The binder covers a largely hydrophobic surface of a polyketide cyclase from Actinomycetes, made up of a helix, neighbouring loops and two strand phenylalanines.

Target sequence: MPCPAPPDAFYDLLVDPRRRPEWQSSLRRVDAVRPAGGGPVASSGTTWRDVTVVPGITPSMRLTVAERPTHWVEEGRFGAFRAWLRLDLLPHGAGSQAVPRFVVHGPLGLGRLLTLTAVPAIRADLHRAAALAAGA

Starting binder, a 94-residue minibinder: NSEAEAKAKAERLLALLELVLQQVMVNFKNAGATDLSLEKKQESPDLTTFTIRAVKDGKPMTLTVEFDGKKLRASLRLVSDEQPMKVEEDADFN

Predicted complex (target, then binder):
Amino acid sequence: MPCPAPPDAFYDLLVDPRRRPEWQSSLRRVDAVRPAGGGPVASSGTTWRDVTVVPGITPSMRLTVAERPTHWVEEGRFGAFRAWLRLDLLPHGAGSQAVPRFVVHGPLGLGRLLTLTAVPAIRADLHRAAALAAGA
Amino acid sequence: NSEAEAKAKAERLLALLELVLQQVMVNFKNAGATDLSLEKKQESPDLTTFTIRAVKDGKPMTLTVEFDGKKLRASLRLVSDEQPMKVEEDADFN
């Protein structure tokens, strides 16, 4: 998914949970952003809570890997569900290319269902984020 | 008792399933799907079927989920005319 912003600028927009509601359409807001040890928000160990548009779905989130500007990993928990997102950023001309990988584990095959249906939605959200980064 | 516990578990799993299918509807919408509908049908006291219908890139899609409250099992089928593949899964909560 291409973006005209360079990798570091796109990374800084995408990784920040405080900015996530600006481009993630399923998210009403984030709460309780807590950096590990009082460090920067975009660092490994930062936690927050997603408040989604579906009442009752409010995953607990953690940034587990933060390798600016190349990639990060975040993980989420909601009941028996576990979500994992890795985003890689590659140079693409003067801009960047975002490559998402997403998996949800859960009961009743619901993890696989959520995985399959969420990936296209994530790609659509990244297009919105790229437009946001371009207008910065 | 064990019968009441099994019934309570089935009700909780059905509620969870319905919640997840609301999230699937949001995912489809955000991915650009249109003509979205979710139908719940109680086939018998212990069998519930959910059907999500959508159109993506001009092609119909159907997700069918059948939940058996006696067996505590679900089966899921996702069919799309754009890519005529089926995703079928069964789950057992015993």
């Amino acid at each position: 998914m291409p973006c005209p912003a360079p990798p570091d600028a796109f990374y800084d927009l995408l990784v920040d949970p405080r900015r996530r509601p600006e481009w993630q359409s399923s998210l009403r807001r984030v709460d309780a952003v807590r950096p590990a040890g009082g460090g920067p928000v975009a660092s490994s160990g930062t936690t927050w809570r997603d408040v989604t548009v579906v009442p009752g779905i409010t995953p607990s989130m953690r940034l587990t890997v933060a390798e600016r500007p190349t990639h990060w990993v975040e993980e989420g928990r909601f009941g028996a569900f576990r979500a994992w997102l890795r985003l890689d950023l590659l140079p693409h001309g003067a801009g960047s290319q975002a490559v998402p990988r997403f998996v949800v584990h859960g009961p009743l095959g619901l993890g696989r269902l959520l995985t399959l249906t969420a990936v296209p939605a994530i790609r659509a959200d990244l297009h919105r984020a790229a437009a946001l980064a371009a207008g910065a | 008792n064990s019968e009441a516990e099994a019934k309570a578990k089935a009700e909780r799993l059905l509620a969870l399933l319905e919640l997840v299918l609301q999230q699937v509807m949001v995912n489809f919408k955000n991915a650009g799907a249109t003509d979205l509908s979710l139908e719940k049908k109680q086939e018998s006291p212990d069998l519930t079927t959910f059907t999500i219908r959508a159109v993506k890139d001009g092609k119909p899609m159907t997700l069918t989920v059948e939940f058996d409250g006696k067996k505590l099992r679900a089966s899921l089928r996702l069919v799309s005319d754009e890519q005529p593949m089926k995703v079928e899964e069964d789950a057992d909560f015993n």

The binder's first helix lies across this surface, while its strands and tail meet the target's P107 to L113 stretch. All structures and effects on binding here are a model's predictions, not measurements. Each mutant carries replacements in the binder and is compared with the template, the best design so far.

## Position 27

If we introduce N to A at position 27, should we expect improvement? No, a decline is predicted. N27, on the first helix, hydrogen-bonds to target T117 and touches target A118. Alanine only rests against T117, so the missing amide probably matters.

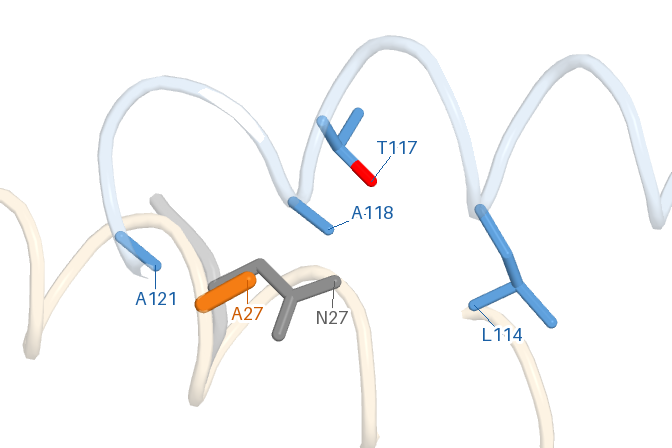
N to A at position 27 near target T117 and A118, with old side chains gray, new ones orange and target residues blue. Each close-up shows one of several predicted models, with close polar atoms joined by dashes; the text counts only contacts that most of the models share.

## Position 85

Would M to F at position 85 disrupt binding? No, it is predicted to enhance binding, and this mutant becomes the template. Neither side chain holds a steady target contact from this spot on the last strand, so the contacts leave the gain unexplained.

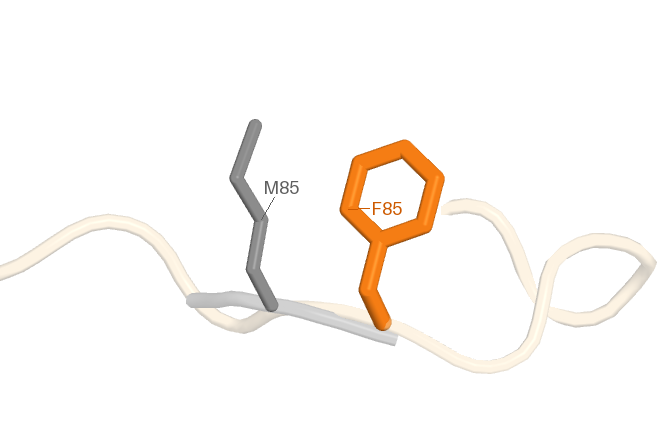
M to F at position 85, with no target residue close enough to draw.

## Position 24

Keep or cut V to P at position 24? Cut; predicted binding worsens sharply. Proline trades target L113 for L114, and binder N27 loses its hydrogen bond. Lacking a backbone NH, proline probably distorts the first helix.

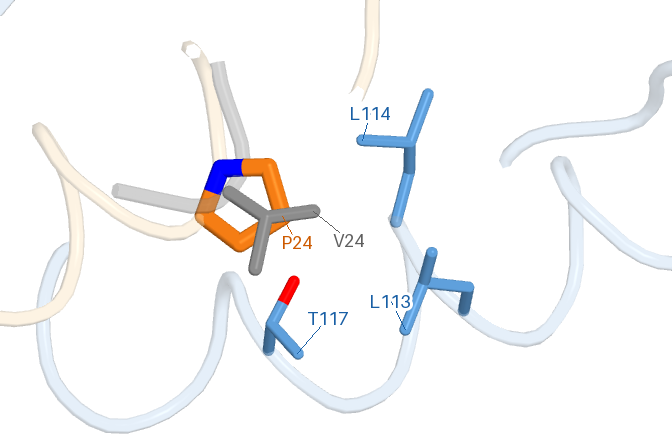
V to P at position 24, beside target L113, L114 and T117.

## Positions 92 and 93

What happens with D to E at position 92 and F to A at position 93? Predicted binding improves, and both enter the template. In the tail, position 92 has no steady contact either way, and alanine gives up F93's contacts with target P107 and L108. Binder Q23 gains target V54. The ring appears dispensable, but neither replacement can be credited alone.

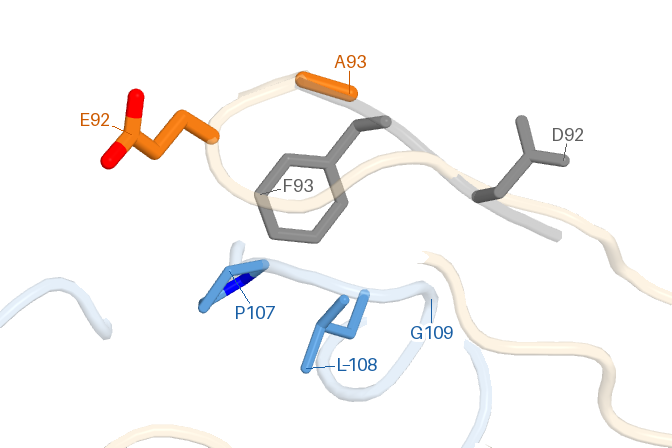
D to E at position 92 and F to A at position 93, near target P107, L108 and G109.

## Position 89

Should we expect E to I at position 89 to help? No, expect a decline. In the template, this last-strand glutamate touches target L108 and hydrogen-bonds to the backbone of target G109. Isoleucine reaches target G109 and R112 but cannot form that bond, the likely cost.

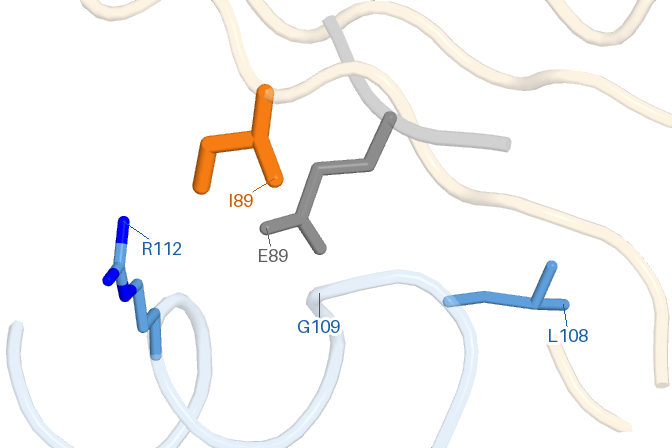
E to I at position 89 near target L108, G109 and R112, with the old binder laid onto the new pose.

## Positions 22 and 85

Would Q to W at position 22 with F to Y at position 85 disrupt binding? Yes, weaker binding is predicted. Tryptophan keeps glutamine's contact with target V54. F85 by now lies against target L113 and L116, whereas tyrosine retains only L116. Its hydroxyl may suit those leucines poorly, though either replacement could be responsible.

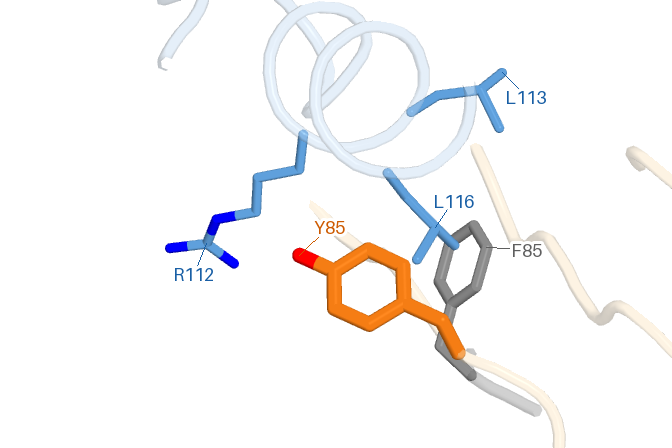
F to Y at position 85, beside target R112, L113 and L116.

## Positions 67 and 89

What is the call on F to M at position 67 with E to D at position 89? Cut; predicted binding worsens. Methionine, on the third strand, loses F67's contact with target L108. Aspartate keeps the charge but loses the bond to target G109, perhaps because it is too short.

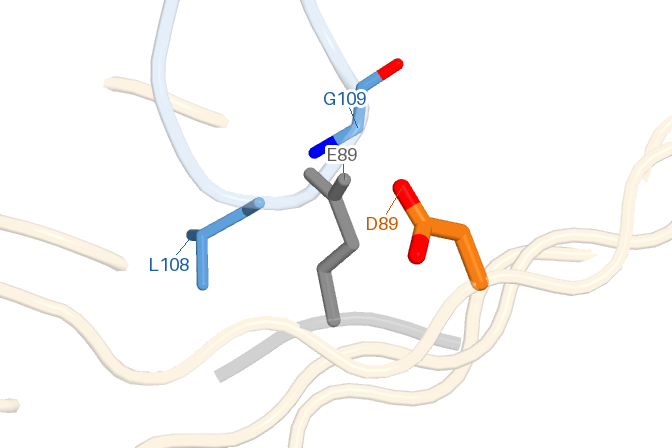
E to D at position 89 near target L108 and G109, with the old binder laid onto the new pose.

## Positions 19 and 72

What follows from L to V at position 19 and L to A at position 72? Modelled binding gets weaker. L19 spans target I57 and F78 from the first helix, while the shorter valine reaches only I57. Position 72, on the fourth strand, grazes target L108 either way. Both replacements remove hydrophobic bulk, and either could contribute.

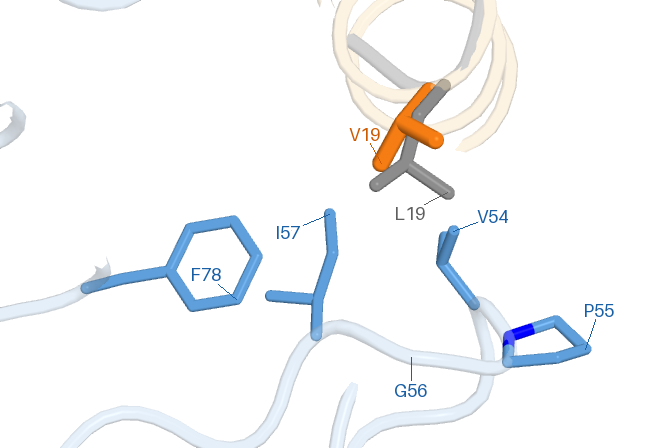
L to V at position 19, near target I57 and F78.

## Positions 16 and 20

If we introduce L to S at position 16 and V to K at position 20, should the binder improve? No, expect a steep decline. Both original helix residues touch target F81, and V20 also meets target L110 and L114. The mutant cannot be placed reliably, plausibly because polar and charged groups now face an oily patch.

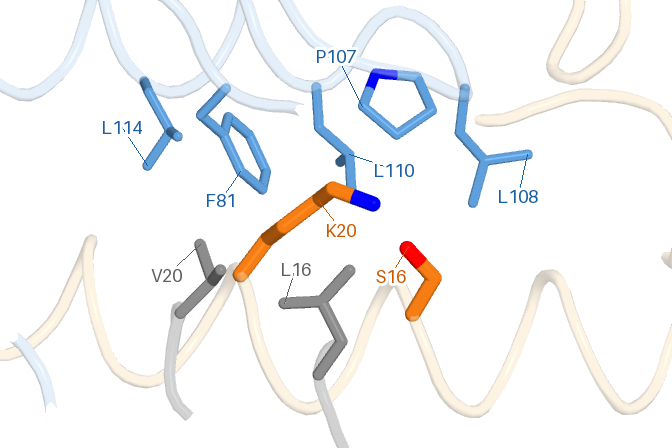
L to S at position 16 and V to K at position 20, near target F81, L110 and L114.

## Positions 27 and 56

Would N to S at position 27 with K to W at position 56 harm binding? Yes, according to the prediction. Serine only brushes target T117 and, like alanine, lacks the hydrogen bond. On the second strand, K56 skims target P120, while tryptophan finds no steady partner. Asparagine's reach may matter, beyond polarity alone.

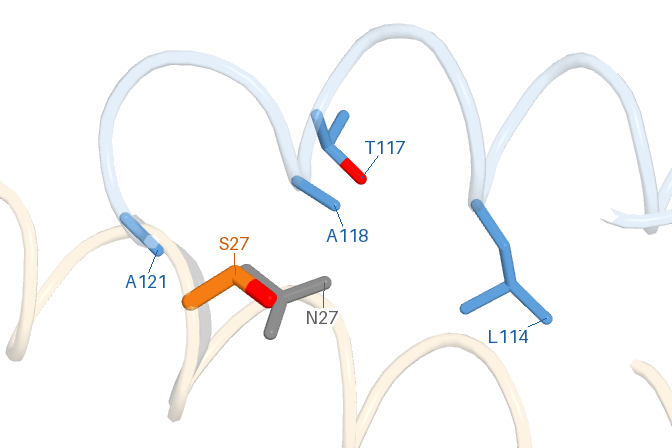
N to S at position 27, near target T117, A118 and A121.

## Positions 13 and 24

Keep or cut L to F at position 13 with V to L at position 24? Cut; predicted binding is far worse. Phenylalanine adds target L110 to L108, and leucine adds target L114 to L113 and T117. Yet binder L63, A74 and L76 lose contacts, suggesting that the bulkier helix holds the strands away.

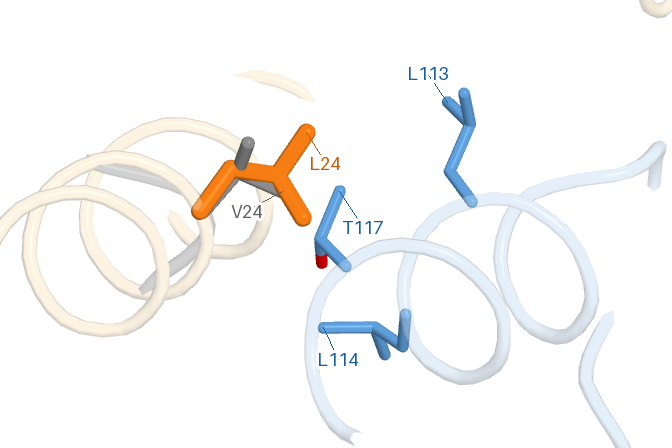
V to L at position 24, beside target L113, L114 and T117.

## Positions 19 and 24

What happens with L to R at position 19 and V to I at position 24? Predicted binding weakens. Arginine keeps target I57 but, like valine, loses target F78. Isoleucine adds target L114. Charge in a hydrophobic spot or crowding could explain the decline.

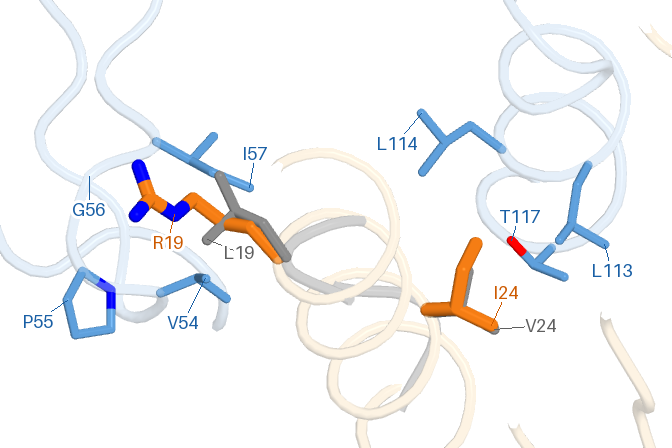
L to R at position 19 and V to I at position 24, near target I57, L113, L114 and T117.

## Positions 89 and 91

Should we expect gains from E to M at position 89 and A to M at position 91? No, a decline is expected. M91, in the tail, adds target G109 to alanine's contact with L108, but M89 touches only target R112. The backbone hydrogen bond disappears again, and the added packing apparently cannot compensate.

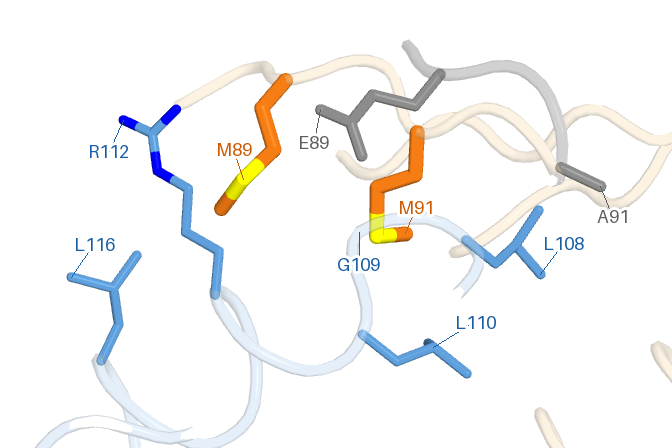
E to M at position 89 and A to M at position 91 near target L108, G109 and R112, with the old binder laid onto the new pose.

## Positions 83 and 86

Would Q to G at position 83 with K to D at position 86 disrupt binding? No, stronger binding is predicted, and both join the template. Glycine drops the loop's contact with target L116, and position 86 has no steady contact either way. However, binder F85 gains target R112, and binder E89 adds a hydrogen bond to the target's L108 backbone. The pair may let the last strand settle better.

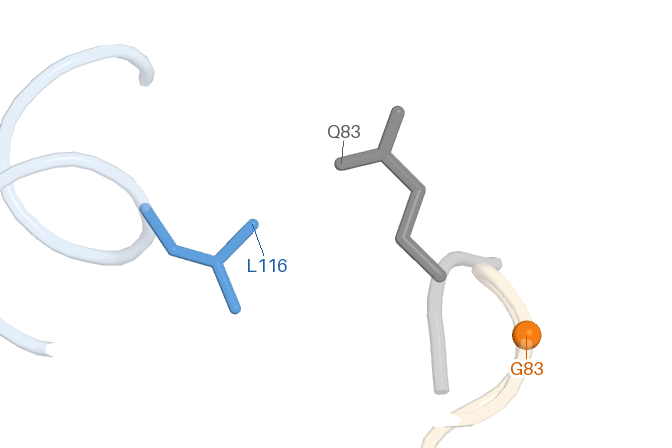
Q to G at position 83, near target L116.

## Positions 22 and 28

What is the call on Q to M at position 22 with F to L at position 28? Cut; modelled binding worsens. These helix positions loosen their hold on target V54 and T117, respectively, and E89's new bond disappears. Any of these losses could contribute.

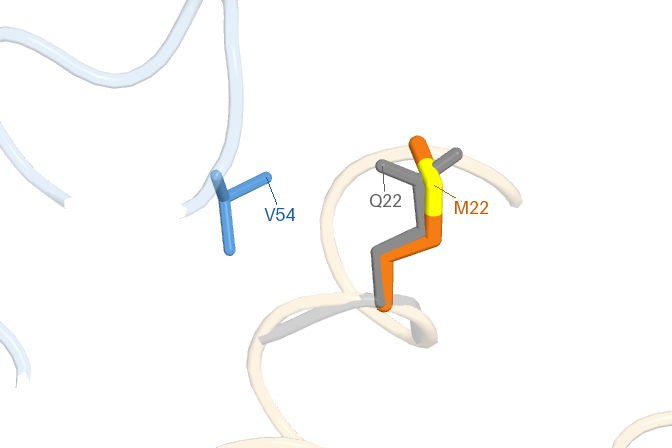
Q to M at position 22, near target V54.

## Position 72

What happens with L to G at position 72? Predicted binding gets weaker. Both residues hardly reach target L108, but binder Q23 and F85 lose contacts elsewhere. Leucine may support the binder's own fold, which would also fit the earlier alanine mutant.

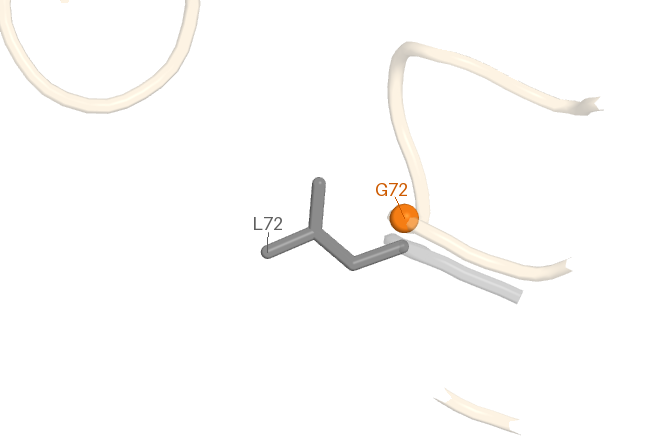
L to G at position 72, with no target residue close enough to draw.

## Positions 67 and 92

If we introduce F to K at position 67 and E to V at position 92, should we expect improvement? No, expect a large decline. Lysine loses F67's now marginal contact with target L108, and valine merely grazes that residue. These changes explain little; losing the ring may unsettle the binder's core.

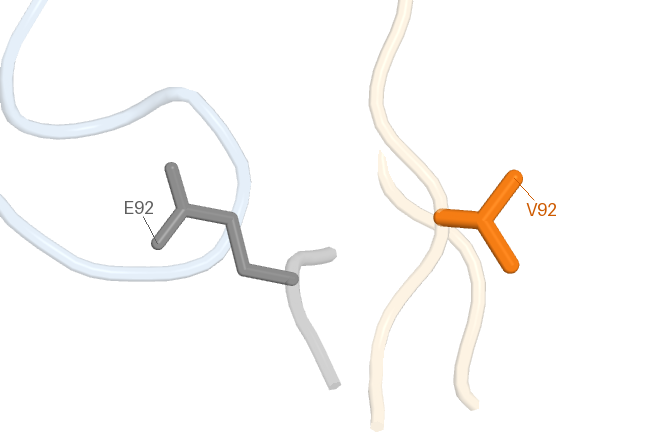
E to V at position 92, with the old binder laid onto the new pose and no target residue close enough to draw.

## What this target wants

The best design carries Q to G at position 83, M to F at 85, K to D at 86, D to E at 92 and F to A at 93. It is predicted to bind far better than the start, with a confidently modelled interface.

Final binder: NSEAEAKAKAERLLALLELVLQQVMVNFKNAGATDLSLEKKQESPDLTTFTIRAVKDGKPMTLTVEFDGKKLRASLRLVSDEGPFDVEEDAEAN

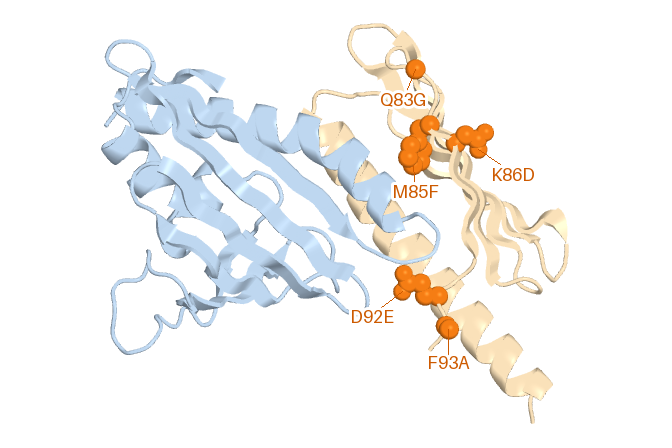
The final complex, with the target pale blue, the binder pale orange and side chains that differ from the start as orange spheres.

The predictions favor a first helix with snug hydrophobic side chains: L16 and V20 against target F81, L19 across target I57 and F78, and V24 against target L113. They favor phenylalanine at binder position 85, over target R112, L113 and L116. They also favor two polar anchors with enough reach, N27 for target T117 and E89 for the target's L108 and G109 backbone.

They disfavor proline in the helix and shortening or removing those anchors. Judging mostly from paired replacements, they also disfavor charge at binder positions 19 and 20, extra bulk at 24, and giving up F67 or L72, which may support the fold despite scant target contact.